Student: The target, a Streptomyces MmcQ/YjbR family DNA-binding protein, offers a phenylalanine on a loop, near strands and a second loop bearing tyrosine, leucine and lysine.

The target sequence is: MSASGDRLQDTARRAALALPDVSHGYPFTPGLDVYKVAGKVFLIVTDDPDEQIITVKCEPEHARAHVRGYASITPGRYLDKRHWISLGPGPGITERLITDAVEDSYDLVAERLPRPAPRVRRARRRRVVPEPPADPRRLRQGQ

The starting nanobody, numbered sequentially, is: EVQLVESGGGVVQPGGSLRLSCVASRIIVEYEFMAWYRQTPGNQRDWLATIDVDGNTNYADSVKGRFTVSRDNAKNTVYLQMNSLRPEDTALYYCRDFVDGYWGQGTLVTVSS

The two are predicted to dock like this:
């Protein structure tokens, strides 16, 4: 009966919808709310009360660091394990981390296409310098 | 750019079986979440099945237990094994890559009574 999974997924949805030219829906399966920019996926919200995760694109070095550093971050469900991570509710999964993960995924996906005009969605880019993990649940790192 | 080519469609009696193939023009099947859809004239494409990078599968209720999705990464191919076919399975069948949204051209399956 924890609302932390709801808060994680609501935070991710808000972050995605604040970005320009985003569409979303259930184009592939009824359980996956898929967020796209220019036809390409950057966020998947898993619409399952028993698995309240989000999945985002991430550079491989950063993906490995997140998986090692956060008990609730795993190699991405559904997709290439090198370039995608999944975030569940858990220690250190703050609103800032979620928002940064979504925005970073959007930027990676948008950079693979002709760039749109500069976006006016925030005053400054917040690429947070990684802090030490709050709970390094190392026995759970693999998938 | 990726091209997807479906094949293996044909005419079959109710209760019969067919195996569809989806071949990609580049090596993507190992790294992409792949899905099967079908479409009848005048209707939206209906999702049928998915297979993720780890080989986990999901199915629409209408085909669960009768259809099986699989893949062969060495051949860059996704398969749809269709058993116990019914007249309502008659449709144009498509595969699709999840991330970039490429579609194949489709292969026709006709289940005639």
């Amino acid at each position: 009966m924890s609302a932390s999974g709801d808060r994680l997924q609501d935070t991710a949805r808000r972050a995605a919808l604040a970005l320009p030219d985003v569409s979303h829906g259930y184009p592939f399966t009824p359980g996956l709310d898929v967020y796209k920019v220019a036809g390409k996926v950057f966020l998947i919200v898993t619409d399952d009360p028993d698995e309240q995760i989000i999945t985002v694109k991430c550079e491989p070095e950063h993906a490995r660091a997140h998986v090692r550093g956060y008990a609730s971050i795993t190699p991405g469900r559904y997709l290439d394990k090198r370039h995608w991570i999944s975030l569940g509710p858990g220690p250190g999964i703050t609103e800032r981390l979620i928002t940064d993960a979504v925005e970073d995924s959007y930027d990676l996906v948008a950079e693979r296409l002709p760039r749109p005009a500069p976006r006016v969605r925030r005053a400054r880019r917040r690429r947070v310098v990684p802090e030490p993990p709050a709970d390094p649940r190392r026995l759970r790192q693999g998938q | 750019e990726v091209q997807l080519v479906e094949s293996g469609g044909g005419v079959v009696q109710p209760g019969g079986s067919l195996r569809l193939s989806c071949v990609a023009s580049r090596i993507i099947v190992e790294y992409e979440f792949m899905a099967w859809y079908r479409q009848t004239p005048g209707n939206q494409r209906d999702w049928l099945a998915t297979i993720d990078v780890d080989g986990n599968t999901n199915y629409a209720d209408s085909v669960k237990g009768r259809f099986t999705v699989s893949r062969d990464n060495a051949k860059n191919t996704v398969y749809l094994q269709m058993n116990s076919l019914r007249p309502e399975d008659t449709a144009l069948y498509y595969c699709r890559d999840f991330v970039d949204g490429y579609w194949g051209q489709g292969t026709l399956v006709t289940v005639s009574s």

Tutor: Every structure and outcome here comes from prediction, not from an assay. Each step is compared with the baseline, the best design so far.

Student: The first substitution is binder Gly101 to Asp, in CDR3, where glycine has no steady contact. Does it raise predicted binding?

Tutor: It does, greatly, in the prediction, and joins the baseline. Asp101 rests against target Gly39, while binder Phe98 trades target Ile44 for Pro27. The added contact may steady CDR3, though no salt bridge appears.

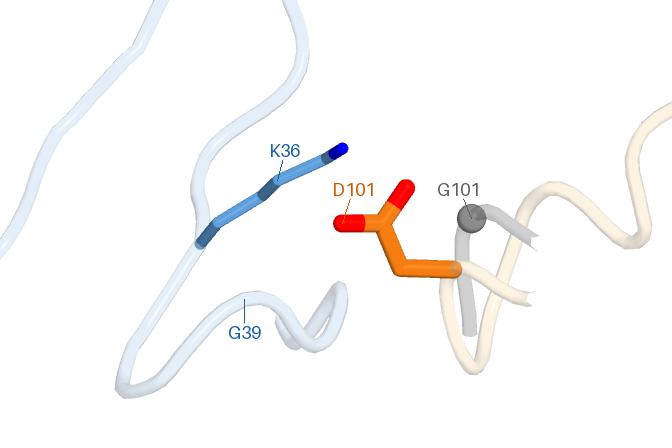
Gly101 to Asp near target Lys36 and Gly39, with the old side chain gray, the new orange and target residues blue. The close-ups each come from a single predicted structure, whose polar contacts are dashed; the discussion ignores those that don't recur across predictions.

Student: Binder Asp54, in CDR2, forms a salt bridge with target Lys81. Is Asp54 to Lys predicted to bind less well?

Tutor: Yes, far weaker binding is predicted, with no reliable pose. Facing one lysine with another probably turns attraction into repulsion.

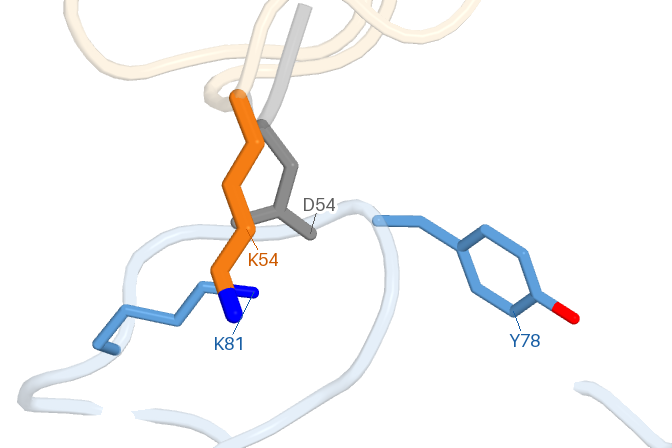
Asp54 to Lys, laid onto the earlier pose, with target Tyr78 and Lys81.

Student: Take Val53 to Thr with Asp101 to Ser. Binder Val53 touches target Tyr78 and Leu79 and shares a backbone hydrogen bond with Tyr78; Asp101 touches Gly39. How does this stack up?

Tutor: Far behind the baseline in predicted binding, with no dependable pose. A hydroxyl may suit the greasy spot at 53 poorly, but this step cannot separate the substitutions.

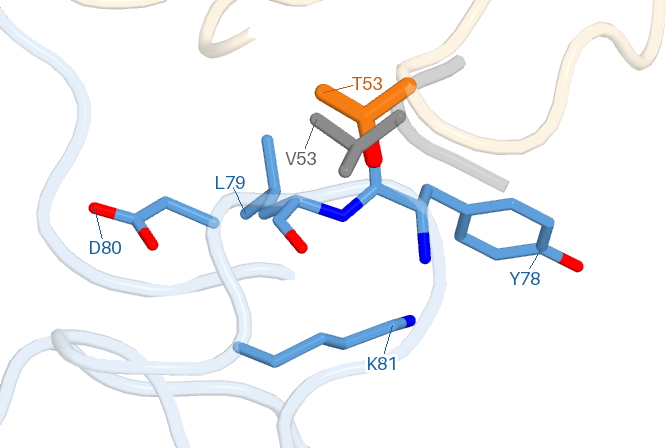
Val53 to Thr beside target Tyr78, Leu79, Asp80 and Lys81.

Student: Binder Phe33, in CDR1, lies against target Phe28, Tyr78 and Leu79. Say whether Phe33 to Ser raises predicted binding.

Tutor: It doesn't; predicted binding falls sharply, and the pose becomes uncertain. Serine is presumably too small and polar to replace a ring spanning two target loops.

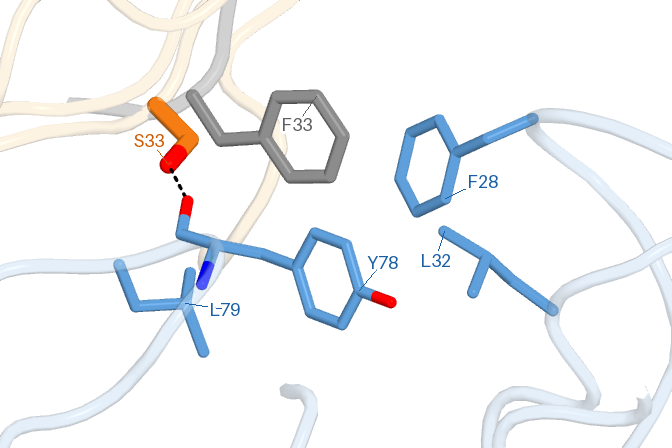
Phe33 to Ser among target Phe28, Leu32, Tyr78 and Leu79.

Student: Binder Val99 makes a backbone hydrogen bond with target Val41, and Asp101 touches Gly39. Is weaker binding expected from Val99 to Thr with Asp101 to Ser?

Tutor: No, comparable binding is expected, and the baseline stays. Neither new residue keeps a steady contact, but the pose shifts: binder Tyr37 bonds to the backbone of target Phe28, Trp47 reaches Pro30, and Phe98 regains Ile44. These gains may offset the losses. Ser101 being tolerated here casts suspicion on Thr53 earlier.

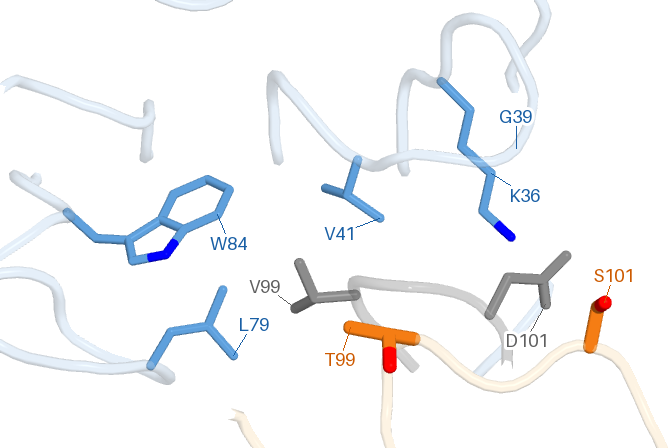
Val99 to Thr and Asp101 to Ser, with target Lys36, Gly39, Val41, Leu79 and Trp84.

Student: Binder Tyr31, in CDR1, only grazes target Asp80. How does Tyr31 to Pro compare?

Tutor: It falls behind in predicted binding. Pro31 has no steady contact, binder Glu32 comes up against the like-charged Asp80, and Phe33 loses target Tyr78. Proline's constrained backbone may reshape the loop unfavorably.

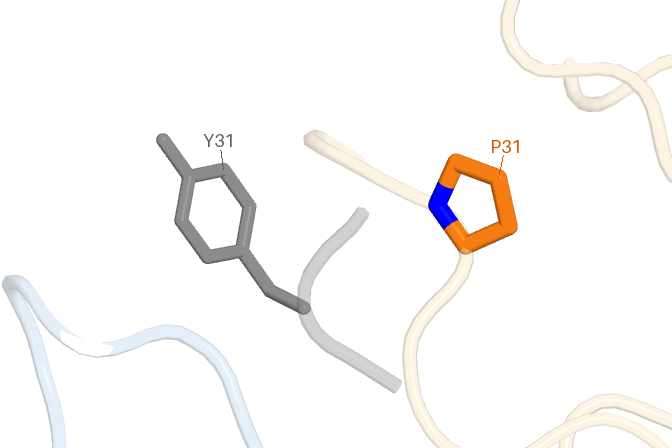
Tyr31 to Pro, with the old binder laid onto the new pose and no target residue close enough to draw.

Student: Now Val53 to Ala with Arg96 to Tyr. Binder Val53 touches target Tyr78 and Leu79, while Arg96, in CDR3, sits near the like-charged Lys36. Does the pair raise predicted binding?

Tutor: It does in the prediction, and both are carried forward. Ala53 keeps the backbone bond to Tyr78 and the Leu79 contact, and Tyr96 hydrogen bonds to Lys36. Relieving repulsion is a plausible reason, though neither substitution is isolated.

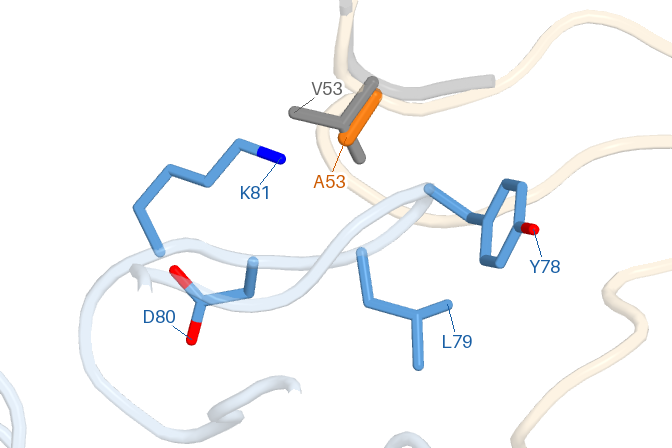
Val53 to Ala beside target Tyr78, Leu79, Asp80 and Lys81.

Student: Binder Asp54 now bonds to the backbone of target Tyr78 besides pairing with Lys81. Is Asp54 to Ser expected to bind less well?

Tutor: Yes, weaker binding is predicted. Ser54 merely brushes target Arg77 and Lys81, and binder Phe33 loses Tyr78. Binder Tyr31 gains a backbone bond with Asp80, but that apparently cannot replace the carboxylate's two interactions.

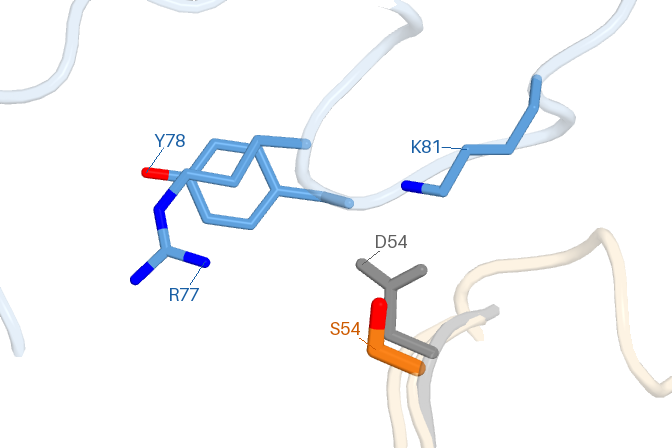
Asp54 to Ser near target Arg77, Tyr78 and Lys81.

Student: Binder Phe33 currently contacts target Phe28, Leu32, Tyr78 and Leu79. Where does Phe33 to Arg stand?

Tutor: Far behind in predicted binding, without a trustworthy pose. Arginine has bulk, but its charge probably suits this hydrophobic cluster badly.

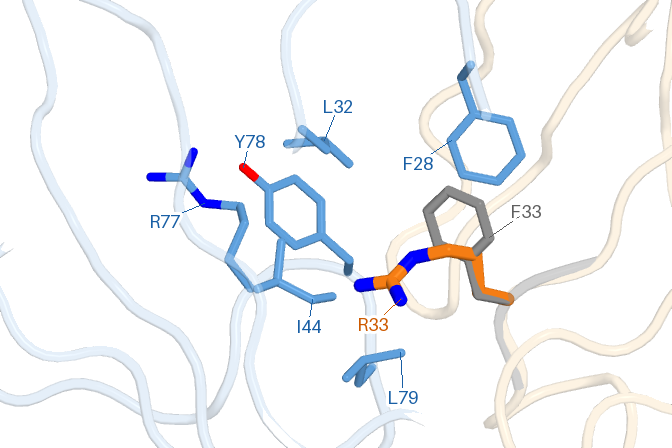
Phe33 to Arg, laid onto the earlier pose, with target Phe28, Leu32, Ile44, Arg77, Tyr78 and Leu79.

Student: Binder Tyr96 bonds to target Lys36, and Asp101 touches Gly39. Say whether Tyr96 to Pro with Asp101 to Tyr raises predicted binding.

Tutor: It doesn't; predicted binding drops steeply, and no convincing pose emerges. Proline could distort the base of CDR3, or tyrosine could crowd the target loop; either might be responsible.

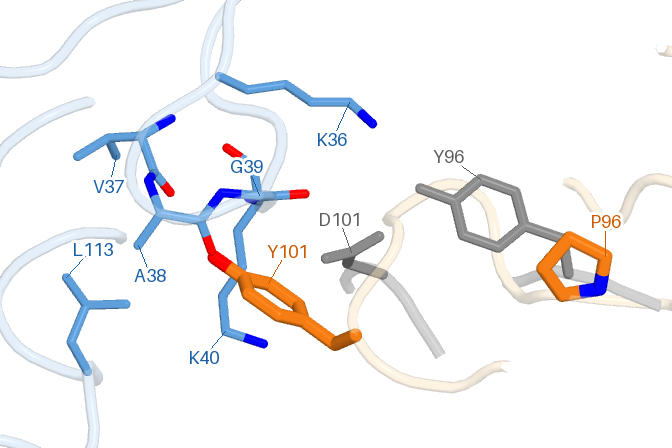
Tyr96 to Pro and Asp101 to Tyr, laid onto the earlier pose, with target Lys36, Val37, Ala38, Gly39, Lys40 and Leu113.

Student: Binder Ala53 touches target Leu79 and bonds to the Tyr78 backbone. Is Ala53 to Met predicted to bind less well?

Tutor: Yes, weaker binding is expected. Met53 keeps both interactions and reaches Asp80, but the pose shifts. Binder Trp47 loses target Phe28 and Thr29, and Tyr96 loses Lys36. The longer side chain seems to gain locally at a cost elsewhere.

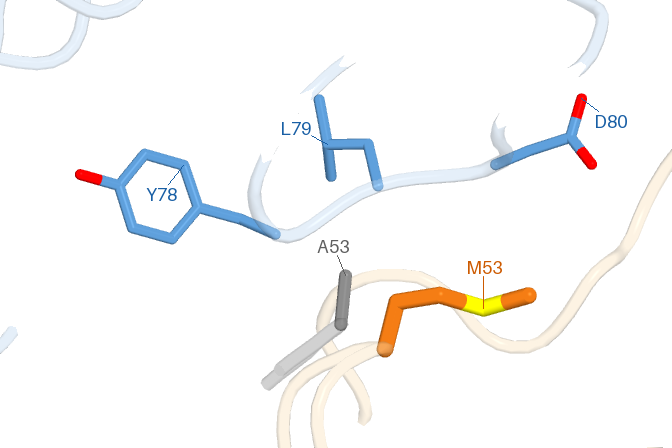
Ala53 to Met, with the old binder laid onto the new pose, beside target Tyr78, Leu79 and Asp80.

Student: Binder Tyr31 still just skims target Asp80. How does Tyr31 to Asp stack up?

Tutor: Far ahead in predicted binding, so it enters the baseline. Asp31 settles against Asp80, and their backbones hydrogen bond. A shorter side chain may allow closer approach, but two negative charges now sit together, and the contacts don't fully explain so large a gain.

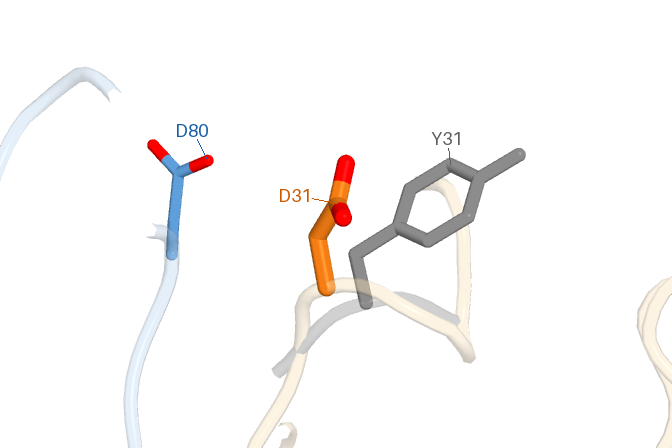
Tyr31 to Asp beside target Asp80.

Student: Binder Asp54 retains its links to target Lys81 and the Tyr78 backbone. Does Asp54 to Ala raise predicted binding?

Tutor: It doesn't; predicted binding is far lower. Ala54 loses both and only grazes Arg77. With lysine and serine also falling short, the carboxylate looks important.

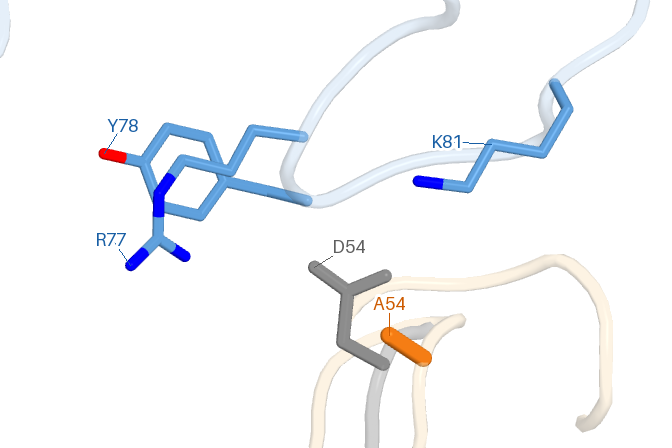
Asp54 to Ala near target Arg77, Tyr78 and Lys81.

Student: Consider Ala53 to Ile with Phe98 to Glu. Binder Ala53 meets target Tyr78 and Leu79; Phe98 lies against Pro27, Phe28, Val34 and Val41. Is this variant expected to bind less well?

Tutor: Yes, far weaker binding is predicted, and the pose is unresolved. Placing a charge in that nonpolar pocket is a likely cause, although isoleucine's bulk may contribute.

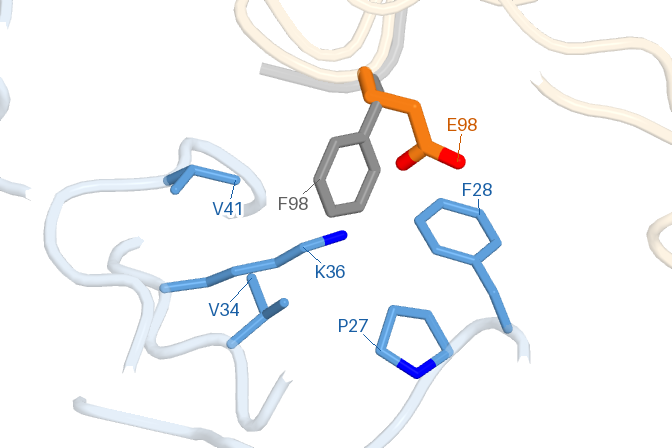
Phe98 to Glu, laid onto the earlier pose, with target Pro27, Phe28, Val34, Lys36 and Val41.

Student: Binder Ala53 still touches target Leu79 and bonds to the Tyr78 backbone. How does Ala53 to Val alone compare?

Tutor: Roughly level in predicted binding, so alanine stays. Val53 adds packing against Tyr78, while binder Asp31 loses its backbone bond to Asp80. Either small side chain seems to fit, hinting that Tyr96 supplied the earlier paired gain.

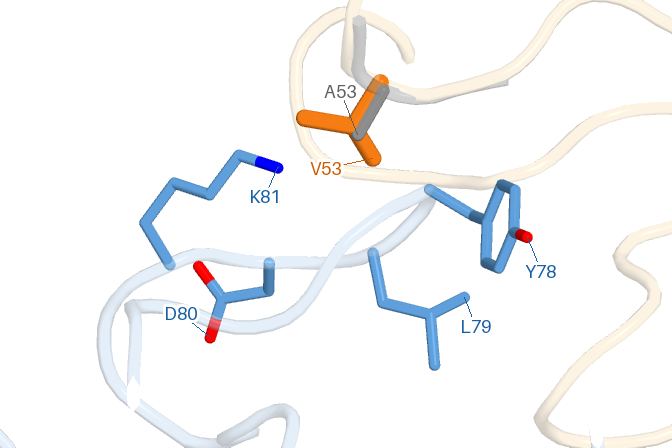
Ala53 to Val beside target Tyr78, Leu79, Asp80 and Lys81.

Student: Which design is best overall?

Tutor: The one carrying Tyr31 to Asp, Val53 to Ala, Arg96 to Tyr and Gly101 to Asp. It is predicted to bind far better than the start, with a confidently modelled interface, although the Tyr96 bond to target Lys36 no longer shows.

Its sequence is: EVQLVESGGGVVQPGGSLRLSCVASRIIVEDEFMAWYRQTPGNQRDWLATIDADGNTNYADSVKGRFTVSRDNAKNTVYLQMNSLRPEDTALYYCYDFVDDYWGQGTLVTVSS

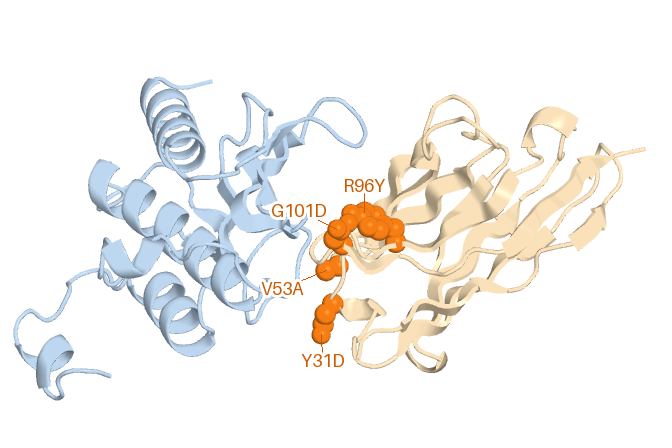
The final complex, target pale blue and binder pale orange, with side chains that differ from the start as orange spheres.

Student: So what does this target want from a binder?

Tutor: The predictions favor a hydrophobic center: binder Phe33 against target Phe28, Tyr78 and Leu79, and Phe98 against Pro27, Phe28, Val34 and Val41, with framework Trp47 also covering Phe28. Binder Ala53 and Val99 add backbone bonds to target Tyr78 and Val41.

Around that center, they favor binder Asp54 for target Lys81, alanine or valine at 53, aspartate at 31 and aspartate over glycine at 101, and probably tyrosine over arginine at 96.

They disfavor small polar or charged residues at 33, losing the acid at 54, methionine at 53 and proline at 31. Thr53, Ile53, Pro96, Glu98 and Tyr101 also merit caution, though each appears only in a paired substitution.